The starting design was a nanobody modelled against a Nudix hydrolase domain-containing protein from Lachnospiraceae. All structures and binding effects described here were computed from modelled interfaces, and none was measured.

Target sequence: MRLLKKITDMEILNKEGITEAEPRFAARAVMVNDNNEIAVMYSPVFHLYSLPGGGIQDGENRREAVKREVLEETGYLCEIVQELGYVYENRAHCDFVQYSYYYVVKTAGLQGQTNLEEDERKSGMHVQWHSLEETIRLITDPVHDTVQKKFIQAKDRTALEEFLRVRKTD

Starting nanobody: EVQLVESGGGLVQAGESLRLSCAASGSILNILFMGWYRQPPGKQREGVAAISSSGDTLYAESVKGRFAISKANAKNTVYLQMNSLRPEDTAVYYCKVDSIEADYWGQGTQVTVSS

Structure prediction before any mutation:
Amino acid sequence: MRLLKKITDMEILNKEGITEAEPRFAARAVMVNDNNEIAVMYSPVFHLYSLPGGGIQDGENRREAVKREVLEETGYLCEIVQELGYVYENRAHCDFVQYSYYYVVKTAGLQGQTNLEEDERKSGMHVQWHSLEETIRLITDPVHDTVQKKFIQAKDRTALEEFLRVRKTD
Amino acid sequence: EVQLVESGGGLVQAGESLRLSCAASGSILNILFMGWYRQPPGKQREGVAAISSSGDTLYAESVKGRFAISKANAKNTVYLQMNSLRPEDTAVYYCKVDSIEADYWGQGTQVTVSS
């Protein structure tokens, strides 16, 4: 899977620094339904829009992880359409390294029970479906007041930019 | 080679029930989901119901409360009980098995619901 972007404290905080912390691995999705709408996770407590996804568990590969996380967070079963690429984050200010692998996935409307982690549930996190144009606005337009949200916004913006690029070359 | 074989389709009147079944003709390892998709006349194929290897069920909103998916644990067989059928349920119904290695599709069975 191709590197889309390296995001560091320099880009977000205008601070030099690189950490060698043990990396976390995550799988995330640009998820499309039959109406060409994109799944967007909204956390009202944080006023944050993000793409669905989360950490890869021991014994699972990236493809299994994205299917599981999408089902848990959105309630929908998905199929992988293609790979987009990965984003490398190095957050030296908090000793955190993450690789986020992005996929394009689709759903045919099969819905089950969501299974949110406690912090996700407490934040009120839930799925919304928006046009691609509105998804880009919701994720990229906000000016966030915390460093964590700025990193989340930067990586999801990168994925959406790549999604736009592969659609135009289709 | 693995083949999925659907049965139980046919012509029924609105309000009646049908039960579909699907069995694999070979061995499929590491099944994640088994389920049903349908293609209404002139429309795109859409999901109907799925069941995980652990028994968790998923449904399309349009069939919740009317359709029930189940499986036979030892036989790689999935069933779809379709109750309170409506003319808009008219479609070709396809069995699908999602495994870690591959996705498998059946040939389809016609369900026609007359008013």

Residues are numbered sequentially along each chain, without an antibody numbering scheme.

The nanobody sat across a target helix and the neighbouring loops. At the centre, its Phe33 (CDR1) and Leu58 (CDR2) covered the target's Leu71 and Leu77, with Leu58 also reaching the target loop from Leu110 to Gly112. The nanobody's Tyr59 made a backbone-to-backbone hydrogen bond with Gln111 in that loop, and its Lys64 hydrogen-bonded to the same residue.

From the framework, Tyr37 rested against target Ala108 and Leu110, while Gly47 paired its backbone with that of Ala108. In CDR3, Lys96 formed a salt bridge with target Glu79, and Ile100 lay against target Glu64.

## Round 1: Positions 50 and 59

Ala50→Arg/Tyr59→Phe ranked worse than the starting design, which remained the parent sequence. The variant could not be placed reliably on the target. In CDR2, Ala50 had only grazed target Leu77 and Leu110, where a long, charged arginine may have been hard to accommodate. Phenylalanine could in principle have kept Tyr59's backbone bond, but the two effects were not separated.

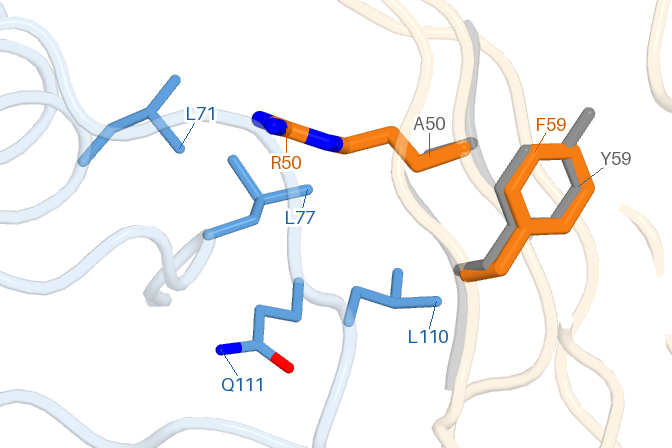
Ala50→Arg/Tyr59→Phe laid onto the parent's pose near target Leu71, Leu77, Leu110 and Gln111, with old side chains gray, new ones orange and target residues blue. Dashes in these pictures mark polar contacts in a single prediction; the description keeps to bonds found in a majority of the models.

## Round 2: Position 33

Phe33→Met was predicted to be harmful and was dropped. Phenylalanine had rested on target Leu71 and Leu77, whereas methionine yielded no trustworthy binding arrangement. Both are hydrophobic, so the result suggested that this patch preferred a flat, rigid ring to a flexible chain.

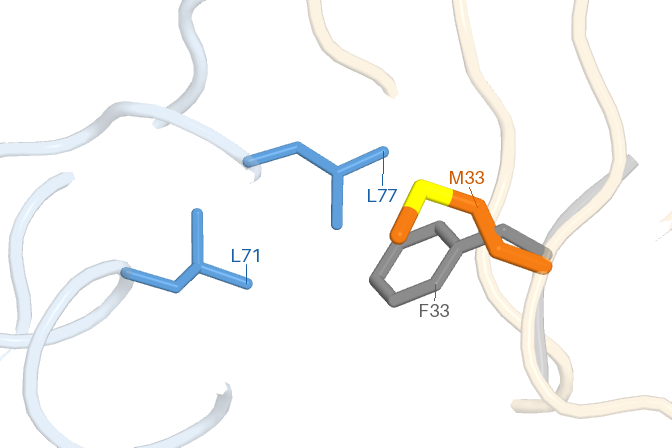
Phe33→Met laid onto the parent's pose, with target Leu71 and Leu77.

## Round 3: Positions 33 and 56

With Phe33→Tyr/Asp56→Gln, predicted affinity increased, and the variant became the parent sequence. Tyrosine kept the ring against target Leu71 and Leu77. In CDR2, Asp56 had lacked a consistent partner, while the longer, neutral glutamine brushed target Leu71, Gly112 and Gln113. The nanobody's Asp98 also gained a salt bridge to target Lys67. Either substitution could have contributed.

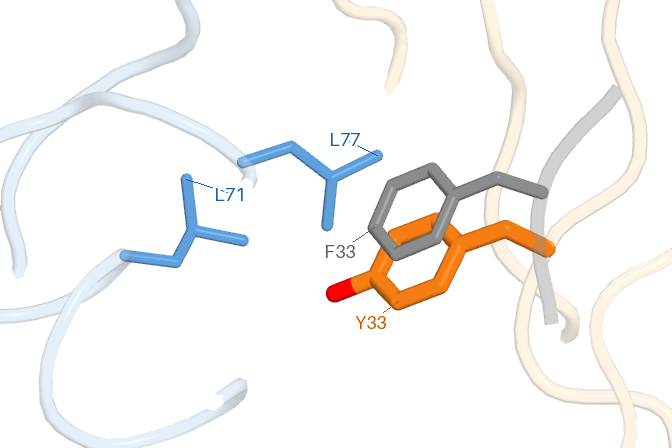
Phe33→Tyr beside target Leu71 and Leu77.

## Round 4: Position 58

Leu58→Ile scored far below the parent sequence and was discarded. Leucine had fitted among target Leu71, Leu110, Gln111 and Gly112, but its isomer left the complex without a dependable pose. Since the two differ only in branching, the site appeared sensitive to shape.

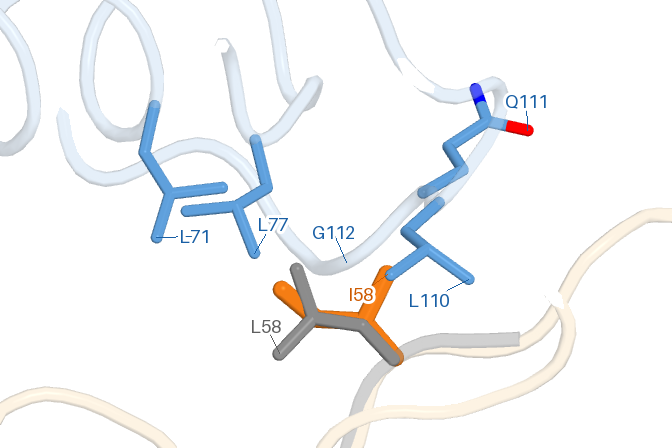
Leu58→Ile laid onto the parent's pose, among target Leu71, Leu77 and Leu110 to Gly112.

## Round 5: Position 98

Asp98→Glu left predicted affinity essentially unchanged, so aspartate stayed. Both acids formed the CDR3 salt bridge with target Lys67, whose flexible side chain could presumably adjust to a longer partner.

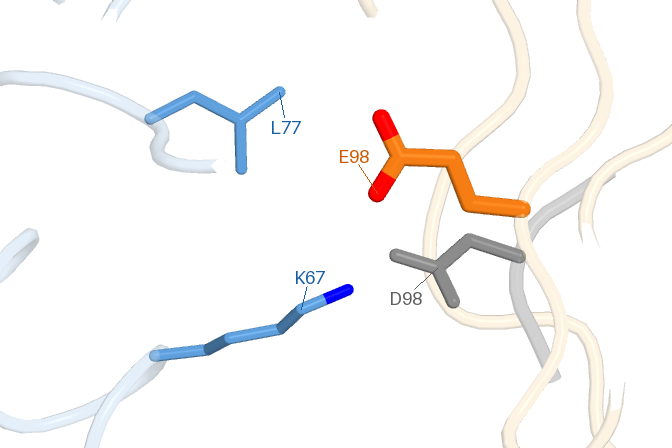
Asp98→Glu with target Lys67 and Leu77.

## Round 6: Positions 32 and 58

Leu32→Phe/Leu58→Val was expected to be a stronger binder and was carried forward. In CDR1, Leu32 had touched target Glu64. Phenylalanine lay instead against target Lys67 and Arg68, whose long side chains offer a good surface for a ring.

Val58 kept target Leu110 and Gln111 but traded Leu71 and Gly112 for Leu77, and the nanobody's Gln56 settled against Leu71. The gain came although Gly47 lost its backbone bond and the nanobody's Asp103 approached the like charge of target Glu79.

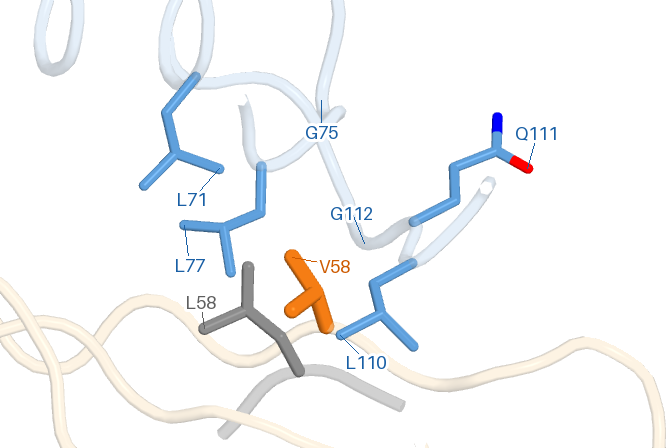
Leu58→Val among target Leu71, Leu77 and Leu110 to Gly112.

## Round 7: Position 32

The reversion Phe32→Leu ranked worse, and phenylalanine was retained. Leucine returned to target Glu64, giving up Lys67 and Arg68. The nanobody's Tyr33 gained contact with Lys67 and a hydrogen bond to its backbone, evidently without making up the loss. This isolated a benefit of the ring at position 32.

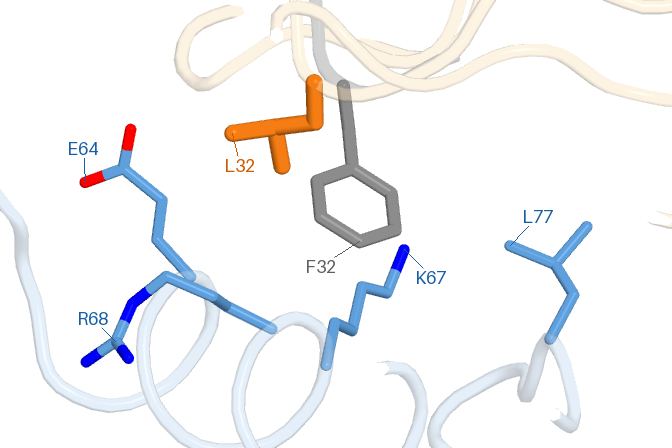
Phe32→Leu near target Glu64, Lys67 and Arg68.

## Round 8: Position 100

Ile100→Ser scored above the parent sequence and replaced it. Both side chains touched target Glu64, so the contacts did not explain the gain. Possibly a small polar group was a better neighbour for the carboxylate than a branched hydrocarbon.

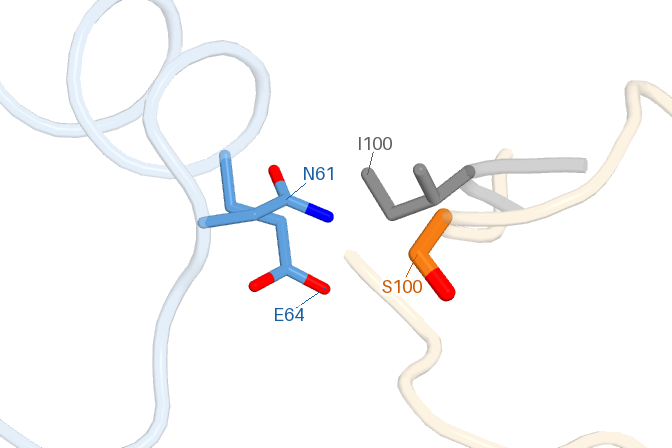
Ile100→Ser beside target Asn61 and Glu64.

## Round 9: Positions 32 and 33

Predicted affinity fell sharply with Phe32→Ala/Tyr33→Arg, which was rejected. In the parent sequence, Phe32 covered target Lys67, Arg68 and Leu71, and Tyr33 covered Leu77. Without these rings, no credible pose emerged. Alanine removed most of one contact surface and arginine put a charge beside a hydrophobic patch, so both may have hurt.

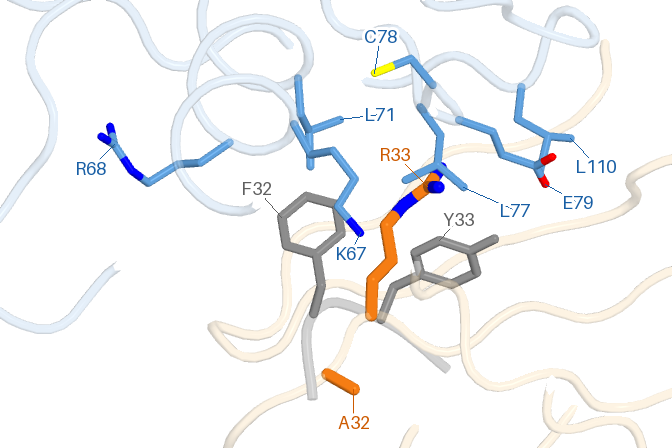
Phe32→Ala/Tyr33→Arg laid onto the parent's pose, near target Lys67, Arg68, Leu71, Leu77 and Glu79.

## Round 10: Positions 52 and 58

Ser52→Val/Val58→Thr ranked far worse and was not kept. Ser52 in CDR2 had only skimmed target Leu71, while Val58 had nestled against target Leu77, Leu110 and Gln111. The variant's placement was uncertain. Threonine resembles valine in shape but would bring a hydroxyl between the leucines, a plausible cost, although Val52 may have shared the blame.

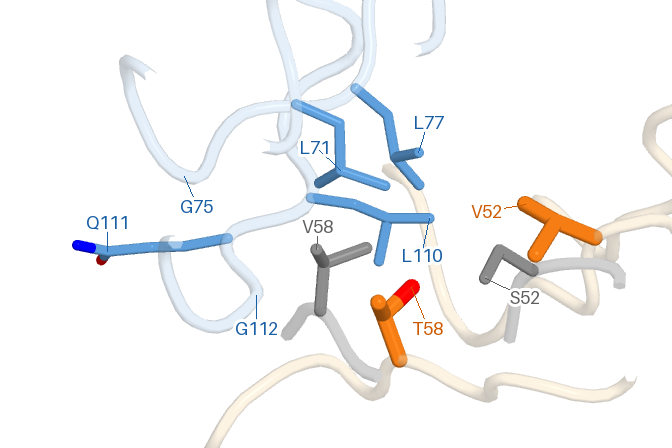
Ser52→Val/Val58→Thr near target Leu71, Leu77, Leu110 and Gln111.

## Round 11: Positions 56 and 58

Gln56→Ile/Val58→Leu was expected to be a much weaker binder, and the parent sequence stood. Gln56 had leaned on target Leu71 and hydrogen-bonded to the backbone of Gln113. Isoleucine, whose side chain cannot make that bond, found no lasting contact. Leu58 regained target Gly112 but lost Leu77. Because leucine had served in earlier designs, losing glutamine seemed the likelier cause, though this was not isolated.

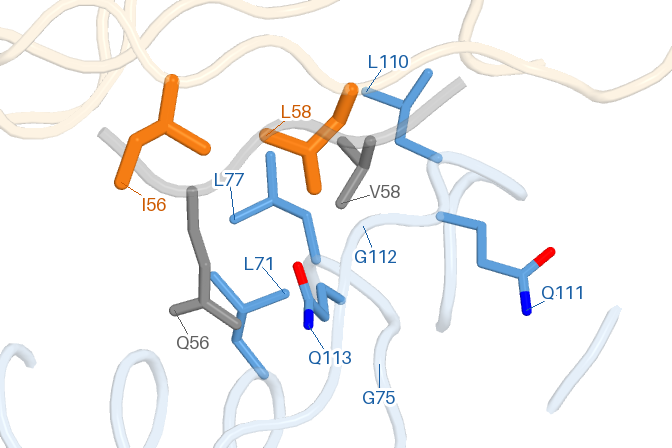
Gln56→Ile/Val58→Leu near target Leu71, Leu77 and Leu110 to Gln113.

## Round 12: Positions 52 and 59

Ser52→Ile/Tyr59→Leu was predicted to be very harmful and was set aside. Ile52 pressed against target Leu71 and Leu77, more contact than serine had made, but the nanobody shifted. Leu59 merely brushed target Leu110 and Gln111, without tyrosine's backbone bond, and the nanobody's Gln56 lost its hold on Leu71 and Gln113. New contacts from its Tyr37, Val58 and Asp98 apparently could not replace those anchors.

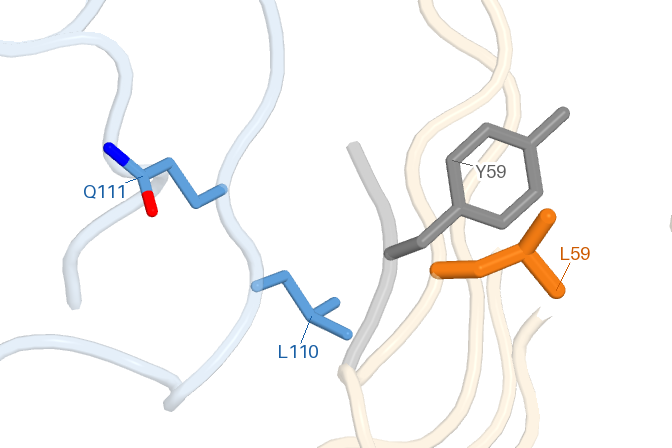
Tyr59→Leu beside target Leu110 and Gln111.

## Round 13: Positions 30 and 52

Asn30→Arg/Ser52→Thr ranked better and became the parent sequence. In CDR1, Asn30 had hardly reached target Glu64. The longer, positive arginine formed a salt bridge with it and a hydrogen bond to the backbone of target Gly59. Thr52 touched target Leu71 as lightly as serine had. The contacts pointed to arginine as the source of the gain, although it was not tested alone.

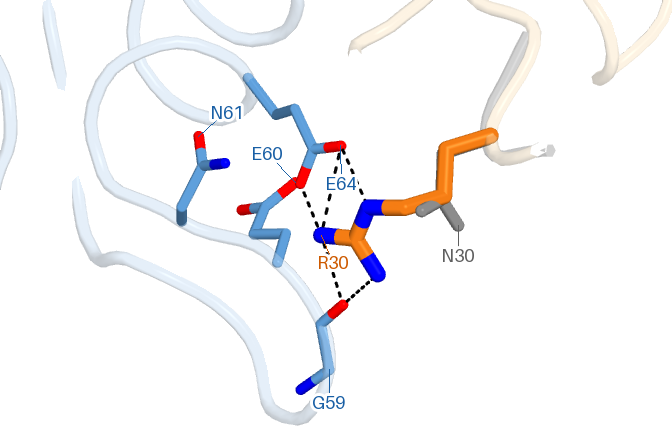
Asn30→Arg with target Gly59, Glu60, Asn61 and Glu64.

## Round 14: Positions 33 and 98

Predicted affinity decreased with Tyr33→Phe/Asp98→Leu, so neither substitution was kept. Phe33 stayed on target Leu77 but lacked the hydroxyl. Leu98 gave up the salt bridge to target Lys67 and lay against target Glu79, a poor chemical match. The nanobody's Phe32 also lost target Arg68. The missing charge pair was a plausible cause, but the hydroxyl may have mattered too.

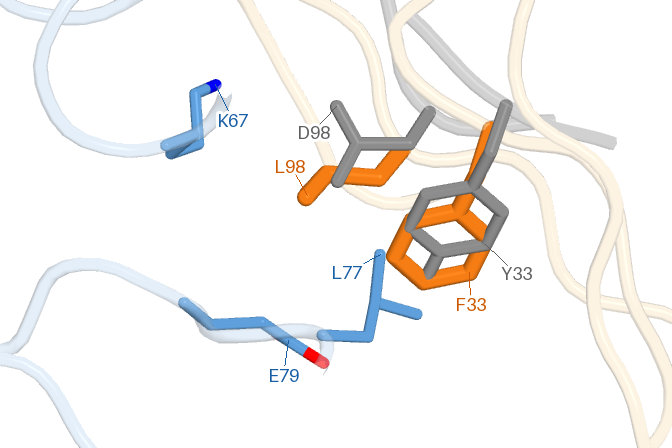
Tyr33→Phe/Asp98→Leu with target Lys67, Leu77 and Glu79.

## Round 15: Position 58

Val58→Gln scored far below the parent sequence, which kept its valine. Glutamine hydrogen-bonded to the backbone of target Gly75 and touched Leu77, Gln111 and Gly112, but lost Leu110. The nanobody's Tyr59 lost its backbone bond, and its Gln56 left target Leu71. Even with a new salt bridge from its Asp103 to target Lys67, the polar replacement seemed to disturb more than it added.

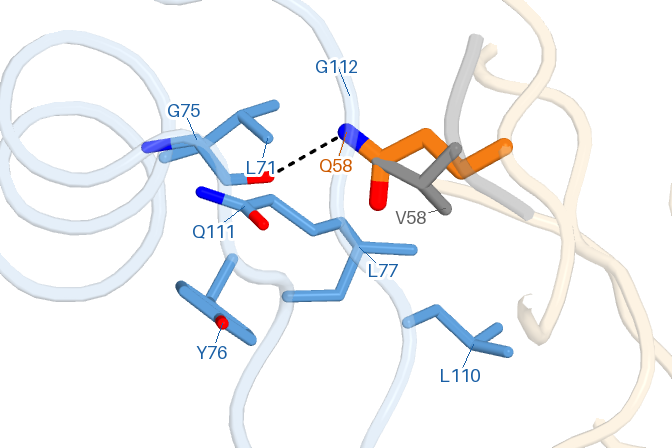
Val58→Gln among target Gly75, Leu77 and Leu110 to Gly112.

## Round 16: Positions 52 and 58

Thr52→Ile/Val58→Ser caused a large drop in predicted affinity and was discarded. Ile52 lay against target Leu77, where threonine had grazed Leu71. Ser58 exchanged valine's nonpolar contacts for a hydrogen bond to the backbone of target Gln111.

The nanobody's framework regained target Ala108, but its Tyr59 lost the backbone bond, Gln56 left target Leu71, and Lys96 lost its salt bridge to target Glu79. Either substitution might have triggered this rearrangement.

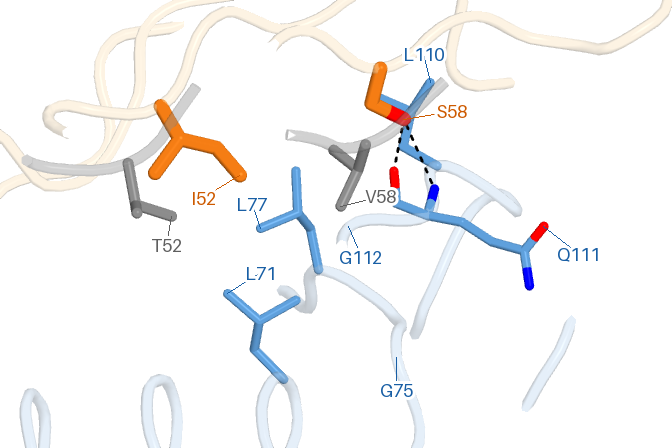
Thr52→Ile/Val58→Ser near target Leu71, Leu77, Leu110 and Gln111.

## Round 17: Position 100

Ser100→Arg was predicted to be helpful and was adopted. Serine had by now only a faint contact with target Glu64. Arginine lay along that residue, formed a salt bridge with it and hydrogen-bonded to the backbone of target Gly59. Its reach and charge appeared well matched to this acidic edge, even with the nanobody's Arg30 already there.

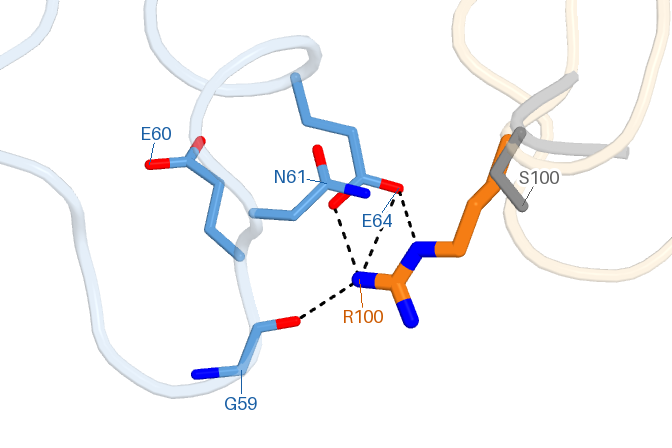
Ser100→Arg with target Gly59, Glu60, Asn61 and Glu64.

## Round 18: Position 100

Arg100→Tyr was expected to be a weaker binder, so arginine remained. Tyrosine still touched target Glu64 but made neither the salt bridge nor the bond to Gly59. Elsewhere, the nanobody's Phe32 traded target Arg68 for Leu77, and its Tyr37 lost a hydrogen bond to target Glu79. Bulk alone did not appear to replace arginine's charge and hydrogen bonding.

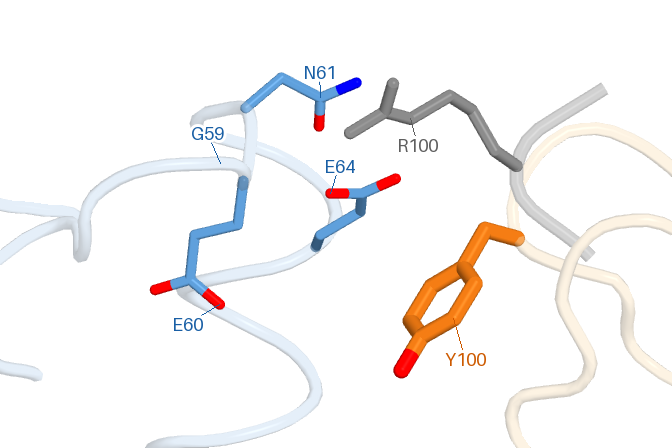
Arg100→Tyr with target Gly59, Glu60, Asn61 and Glu64.

## The best design and what the target favored

The design from round 17 was the best overall. It ranked far better than the start, had a confidently predicted interface, and carried Asn30→Arg/Leu32→Phe/Phe33→Tyr/Ser52→Thr/Asp56→Gln/Leu58→Val/Ile100→Arg.

Final nanobody: EVQLVESGGGLVQAGESLRLSCAASGSILRIFYMGWYRQPPGKQREGVAAITSSGQTVYAESVKGRFAISKANAKNTVYLQMNSLRPEDTAVYYCKVDSREADYWGQGTQVTVSS

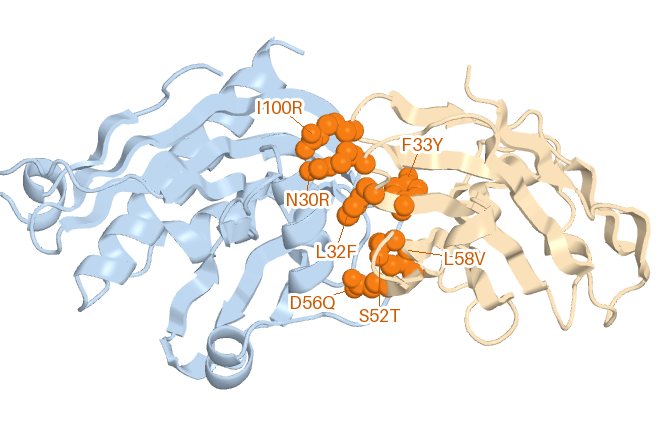
The final complex, with the target pale blue, the nanobody pale orange and side chains that differ from the start as orange spheres.

At the centre, the predictions favored aromatic rings in CDR1: Phe32 against target Lys67 and Arg68, and Tyr33 on target Leu77, with a hydrogen bond to Glu79. In CDR2, they favored a compact hydrophobic Val58 against target Leu77 and Leu110. On either side of it, Gln56 and Tyr59 bonded to the backbone of target Gln113 and Gln111, supported by the nanobody's Lys64.

Around that core, they favored complementary charges: Arg100, and probably Arg30, for target Glu64 and the Gly59 backbone, Lys96 for target Glu79, and either acid at position 98 for target Lys67.

They disfavored removing the CDR1 rings or placing isoleucine or a polar side chain at nanobody position 58. Variants with valine or isoleucine at position 52, or without Tyr59, also fared poorly, although always alongside another substitution. New contacts did not pay off in the predictions when they came at the cost of the CDR2 backbone anchors.